# Substitutions in a minibinder against the Axin-like protein 1 DIX domain

The target was the DIX domain of *Caenorhabditis briggsae* Axin-like protein 1.

Target sequence: EIQKLTVELRYENDVPMVAKISANQSVTLRYFRHLFGLHYSDNCRFFFKSTCEDGSAHYQWTLLFQDDDILPVFQNRITAICRMCP

Starting binder: QRFPFPPELDPSKGGSELFENRRKFIRSIAGYRVTDEEIEEIEERLRRDVQILVRAGVFRALESVEYDPRTRIITVVVVMRDGTEISFPIQFQ

Folding the sequences together gives this model.
């Protein structure tokens, strides 16, 4: 049985787009951009829901910008928000 | 107005072209007041377009196309040839 990993992306307060992909490897930001057709010319920052390691909150948003960054998995999904830069 | 599922959709690009087309479609209807009747016509068009692509082997399957009039969201769920399941909502004003 192959387990699927859920990957979500939303722009600001829009309804999220969802892709369910094979859970057989780590997901890089490069792959994430390819998955959702995200161009480097877009003036957008990506925040990913991640574990809050000191326990002060249920989760935190981590800014990632390097293509080789491994995206955090929280509660069995990758949850991303795109925020447009001014 | 360009719909997200054109007949020339390239299956080798996985989900990336599909999400790009969705983004362009949503921008093309921004600022328009789309009636429920028009949304239902769009839903039928989307279903027909996806079914053509399934028959052509671009998609493995169409899971669903559903409109929720309370939220004014059409949700399209397809399975790509590589087994990736794509769910993308289209919200109308």
């Amino acid at each position: 049985e192959i387990q699927k990993l859920t990957v979500e992306l939303r722009y600001e307060n829009d309804v999220p787009m969802v892709a369910k992909i094979s859970a057989n490897q780590s997901v890089t930001l490069r792959y994430f951009r390819h998955l959702f057709g995200l161009h480097y010319s877009d003036n957008c920052r990506f925040f990913f829901k991640s574990t809050c390691e000191d326990g002060s909150a249920h989760y935190q948003w981590t800014l990632l910008f390097q293509d080789d960054d491994i995206l955090p998995v929280f509660q069995n999904r990758i949850t991303a928000i795109c925020r447009m830069c001014p | 107005q360009r719909f997200p599922f054109p007949p020339e959709l390239d299956p080798s690009k996985g989900g990336s072209e599909l999400f790009e087309n969705r983004r362009k479609f949503i921008r093309s209807i921004a600022g328009y007041r789309v009636t429920d009747e028009e949304i239902e016509e769009i839903e039928e068009r989307l279903r027909r377009d996806v079914q053509i692509l399934v028959r052509a082997g671009v998609f493995r399957a169409l899971e669903s196309v559903e409109y929720d009039p309370r939220t004014r969201i059409i949700t399209v769920v397809v399975v790509m040839r590589d087994g990736t399941e794509i769910s993308f909502p289209i919200q109308f004003q």

All structures and binding outcomes described here were computed rather than measured.

## Trial 1. E8P/I29L/A61E

Binder residues E8 (loop), I29 (helix 1) and A61 (strand 1) had no consistent target contacts. Substituting all three was predicted to be deleterious, and the parent sequence was kept. The variant could not be placed reliably, which the direct contacts did not explain.

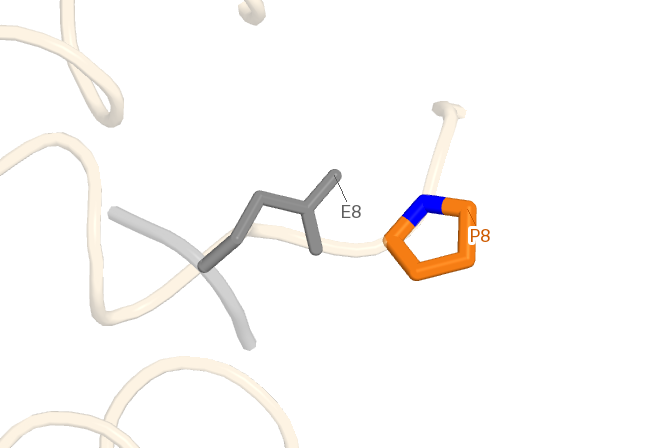
E8P, with the old binder overlaid on the new pose: old side chain gray, new orange, and no target residue (otherwise blue) near enough to draw. These views use one predicted model apiece and draw its polar contacts as dashes; the text counts only contacts that most of the models share.

## Trial 2. R23N/E85D/Q91Y

In helix 1, R23 hydrogen-bonded to target Y11 and the backbone of target G37. In strand 3, E85 formed a backbone hydrogen bond and a salt bridge with target K20, while Q91 lay against target V15. The variant underperformed in silico. Its binding mode was uncertain, and no single substitution could be blamed.

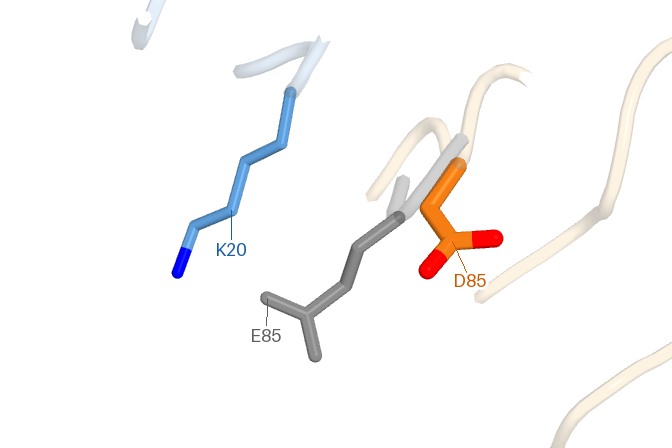
E85D beside target K20.

## Trial 3. F19E

F19, in helix 1, rested against target M17 and F36. Glutamate was predicted to be advantageous and entered the parent sequence. The binder shifted, leaving E19 grazing target H34 and G37, while binder R22 left target M17 and hydrogen-bonded to target H34. The gain probably came from repositioning once the bulky ring was gone, more than from contacts of glutamate itself.

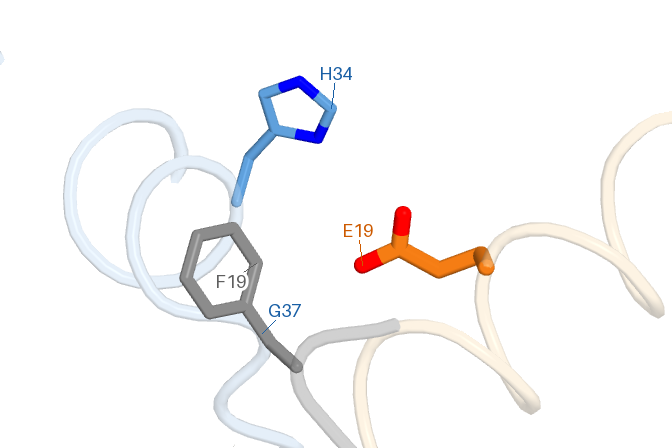
F19E with target H34 and G37, the old binder overlaid on the new pose.

## Trial 4. R23H/I86L

R23 now contacted target G37 and H39 and formed a salt bridge with target D42; I86, in strand 3, met target A19. This pair was predicted to be severely damaging and was discarded. No dependable complex emerged. Histidine, shorter and mostly uncharged, may have replaced arginine poorly, although its effect was not isolated.

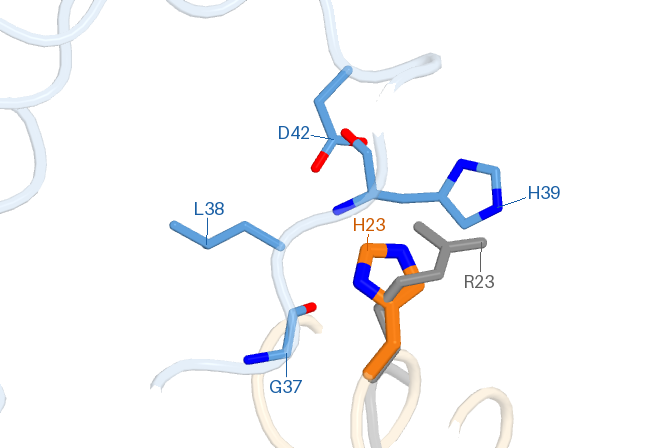
R23H with target G37, L38, H39 and D42.

## Trial 5. E19L/R22S/G31R

Within helix 1, E19 grazed target H34 and G37, R22 hydrogen-bonded to target H34 and L35, and G31 had no regular partner. The combination was predicted to be neutral and was not adopted. None of the new residues engaged the target consistently. The binder moved, and new hydrogen bonds from its S16 and E17 to target L35 and H39, respectively, may have offset the lost contacts.

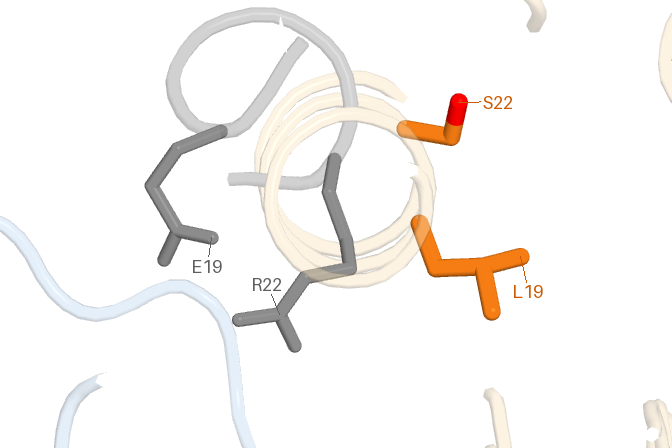
R22S and E19L, the old binder overlaid on the new pose.

## Trial 6. R33E/F92V

Loop residue R33 brushed target N13, whereas F92, in strand 3, made no lasting contact. The variant greatly underperformed the parent sequence in silico. Its placement was unresolved, and such sparse contacts offered little explanation; altered charge or folding may have contributed.

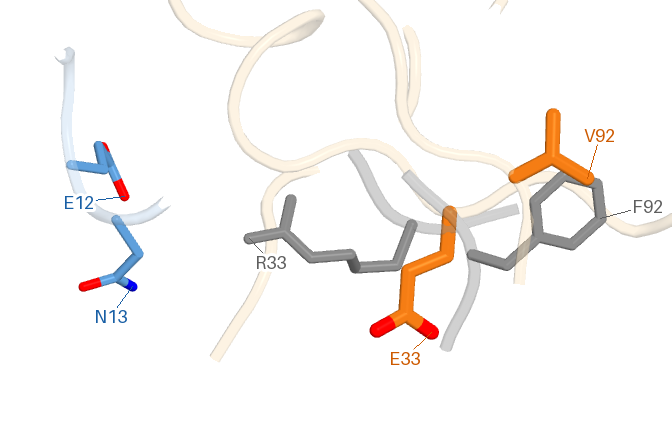
R33E and F92V with target E12 and N13.

## Trial 7. I29L/R33E/R48E

Of binder I29, R33 and R48 (helix 2), only R33 reached the target, lightly, at N13. These substitutions were predicted to be strongly deleterious and were dropped. No reliable pose was found. R33E was shared with trial 6, suggesting, without proving, that negative charge was unfavorable near target E12 and D14.

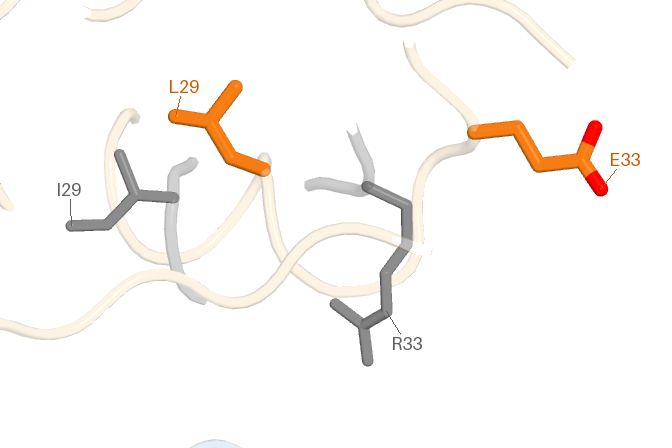
R33E and I29L, the old binder overlaid on the new pose.

## Trial 8. E19H/Q91R

E19 made glancing contact with target H34 and G37, as did Q91 with target N13, D14 and V15. Replacing both was predicted to be highly damaging, so the parent sequence stood. The complex was poorly defined. Restoring a ring at position 19 might have opposed the earlier shift, but Q91R could equally have been responsible.

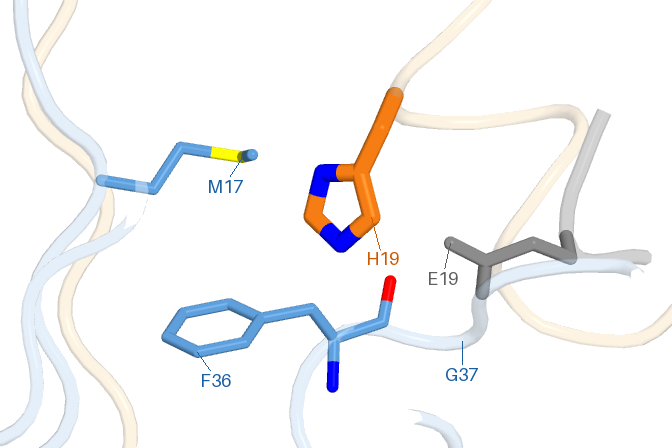
E19H with target M17, F36 and G37, the old binder overlaid on the new pose.

## Trial 9. S16E/T84A/S87T

S16, in helix 1, had no persistent contact. In strand 3, T84 skimmed target A19, K20, I21, Y31 and L35, and S87 paired with target V18 through the backbone. The variant outperformed in silico and became the parent sequence.

E16 remained unengaged, A84 kept most of the light contacts, and T87 preserved the pairing. Elsewhere, binder M80 met target H34, and binder D82 and R23 gained hydrogen bonds to target Y31 and G37, respectively, while R22 lost its bonds to target H34. A smaller residue 84 may have allowed closer approach, and threonine favors strands, but neither effect was isolated.

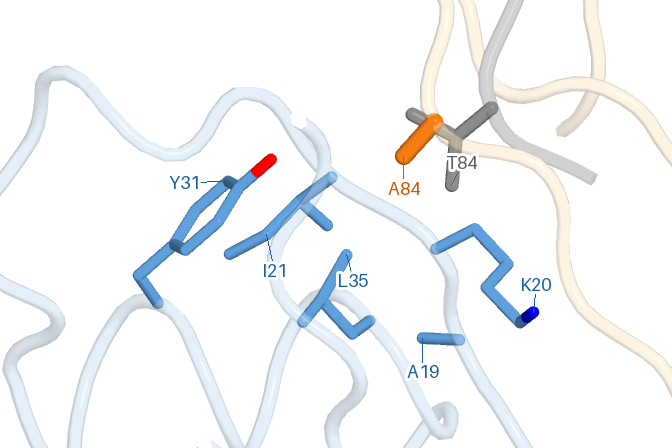
T84A with target A19, K20, I21, Y31 and L35.

## Trial 10. E16A

Binder E16 lacked a stable target partner. Alanine was predicted to be tolerated but was not carried forward. A16 was likewise unengaged, and although contacts rearranged elsewhere, glutamate appeared dispensable here. The gain in trial 9 therefore more likely arose in strand 3.

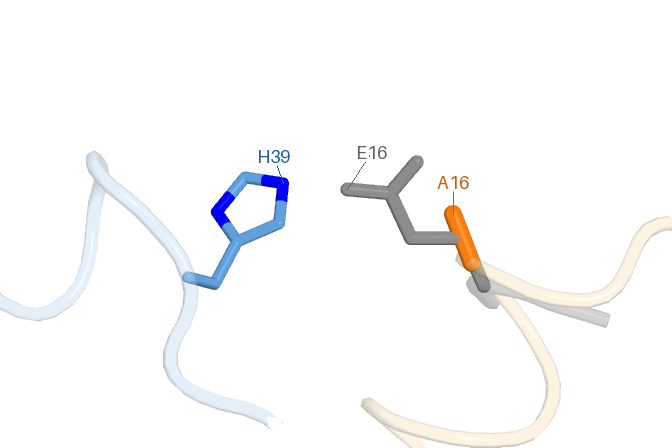
E16A near target H39.

## Trial 11. I86Y/T87S

I86 nestled against target A19, L35 and F36, while T87 shared a backbone hydrogen bond with target V18. In silico, the pair underperformed by a wide margin and was rejected. The binder could not be positioned with confidence. Because serine had previously supported the pairing, the likelier cause was a large, hydroxyl-bearing tyrosine crowding the hydrophobic patch.

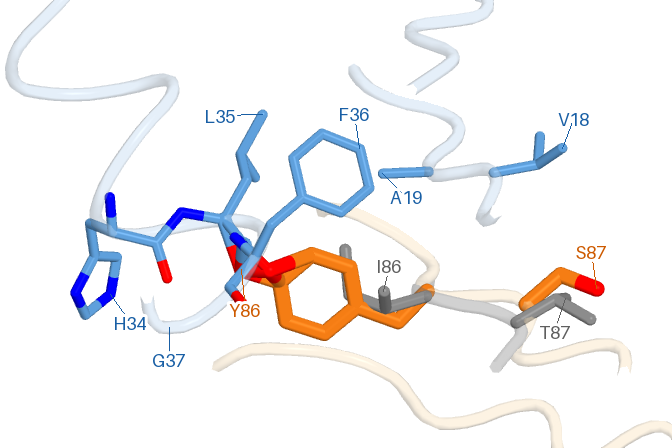
I86Y and T87S with target V18, A19, H34, L35, F36 and G37.

## Trial 12. I86L

This substitution altered only the binder residue facing target A19, L35 and F36. It was predicted to be neutral, and the parent sequence retained isoleucine. L86 kept the packing against F36 alone, while binder E19 and R22 gained hydrogen bonds to target H34. An aliphatic residue of similar size apparently sufficed, implicating R23H in trial 4, albeit in a different background.

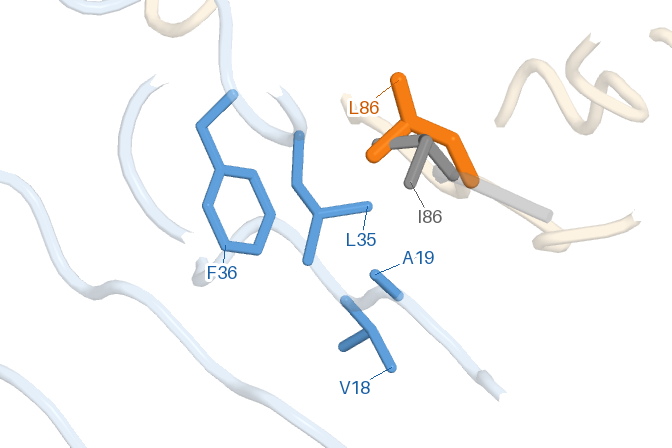
I86L with target V18, A19, L35 and F36.

## Trial 13. E16N/A84W/T87V

E16 had no regular contact, A84 lightly met target K20, I21, Y31 and L35, and T87 paired with target V18. The set was predicted to be markedly deleterious and was abandoned. No credible binding mode remained. Since position 16 had accepted other residues and valine suits strands, crowding by tryptophan was the most plausible cause.

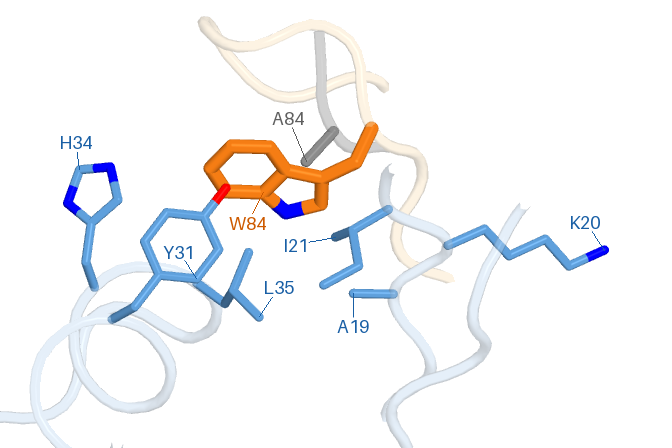
A84W with target A19, K20, I21, Y31, H34 and L35.

## Trial 14. E85D

By this stage E85 held target K20 through a backbone hydrogen bond alone. The variant matched the parent sequence in silico and was not adopted. D85 preserved that bond, which presumably depended little on side-chain length.

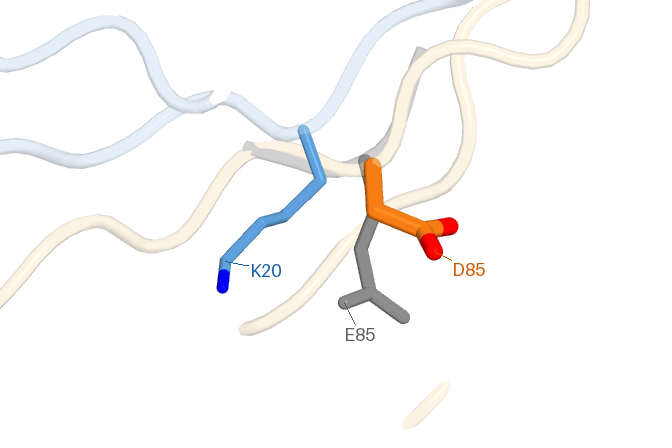
E85D with target K20.

## Trial 15. R23N/I73V

R23 hydrogen-bonded to the backbone of target G37, lay against target G37 and L38, and formed a salt bridge with target D42. I73, in strand 2, brushed target V15. Together the substitutions were predicted to be beneficial, and both entered the parent sequence.

N23 kept only the hydrogen bond, and V73 still grazed target V15, so the contacts did not explain the gain. R23N had also appeared in trial 2, whose outcome may have reflected Q91Y or the earlier pose.

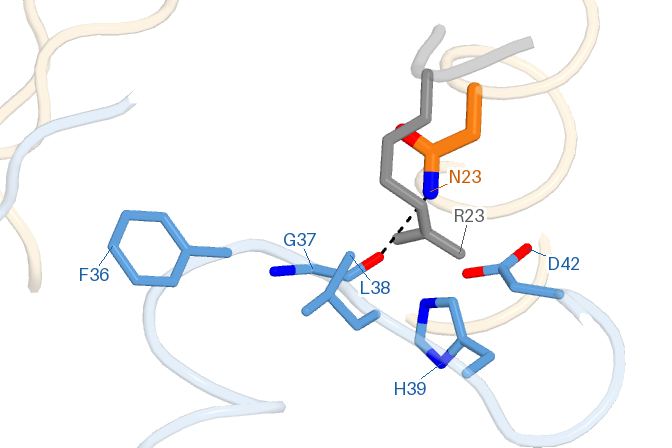
R23N with target F36, G37, L38, H39 and D42.

## Trial 16. M80N/E85F/F88I

M80, in strand 2, leaned on target H34; in strand 3, E85 paired with target K20 and F88 covered target M17 and F36. The change was predicted to be severely damaging, leaving the parent sequence in place. No trustworthy pose resulted, possibly because two hydrophobic contacts were disturbed at once, although E85F may have contributed.

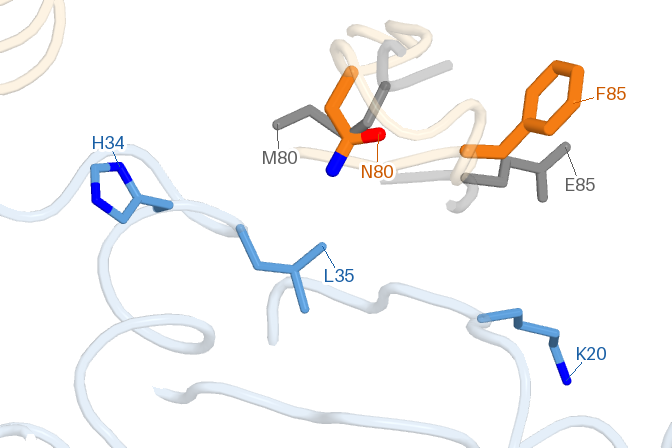
E85F and M80N with target K20, H34 and L35.

## Final design and target preferences

The best design carried S16E/F19E/R23N/I73V/T84A/S87T. It far outperformed the starting binder in silico, with moderate confidence in its predicted interface.

Final sequence: QRFPFPPELDPSKGGEELEENRNKFIRSIAGYRVTDEEIEEIEERLRRDVQILVRAGVFRALESVEYDPRTRVITVVVVMRDGAEITFPIQFQ

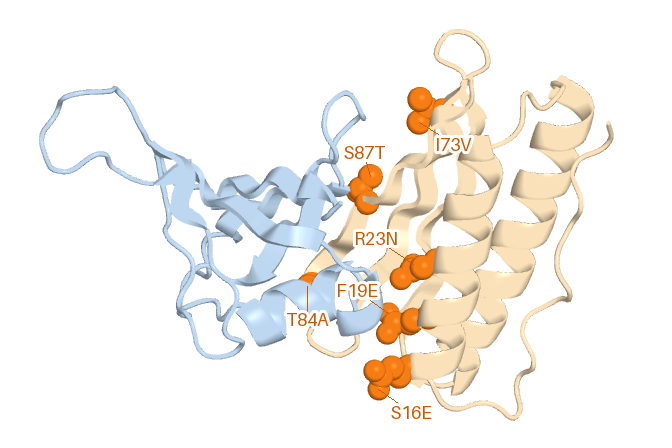
The final complex, with the target pale blue, the binder pale orange and side chains differing from the start as orange spheres.

The predictions favored a binder strand paired along the target's own, with backbone hydrogen bonds from positions 85 and 87 to target K20 and V18. Glutamate or aspartate served at 85, and threonine or serine at 87. Hydrophobic packing accompanied this pairing: a medium aliphatic residue at 86 faced target A19, L35 and F36, binder F88 covered target M17 and F36, and binder P89 met target V15, P16 and M17. Binder M80 and D82 engaged target H34 and Y31, respectively, though neither was varied alone.

In helix 1, the models favored glutamate over phenylalanine at 19 and a residue at 23 able to hydrogen-bond to the backbone of target G37. In the final model, binder E16, E19 and E20 surrounded target H39, and binder R27 formed a salt bridge with target D42. Combined substitutions argued, more tentatively, for avoiding large aromatics at 84 and 86, histidine at 23, negative charge at 33, and simultaneous replacement of M80, E85 and F88.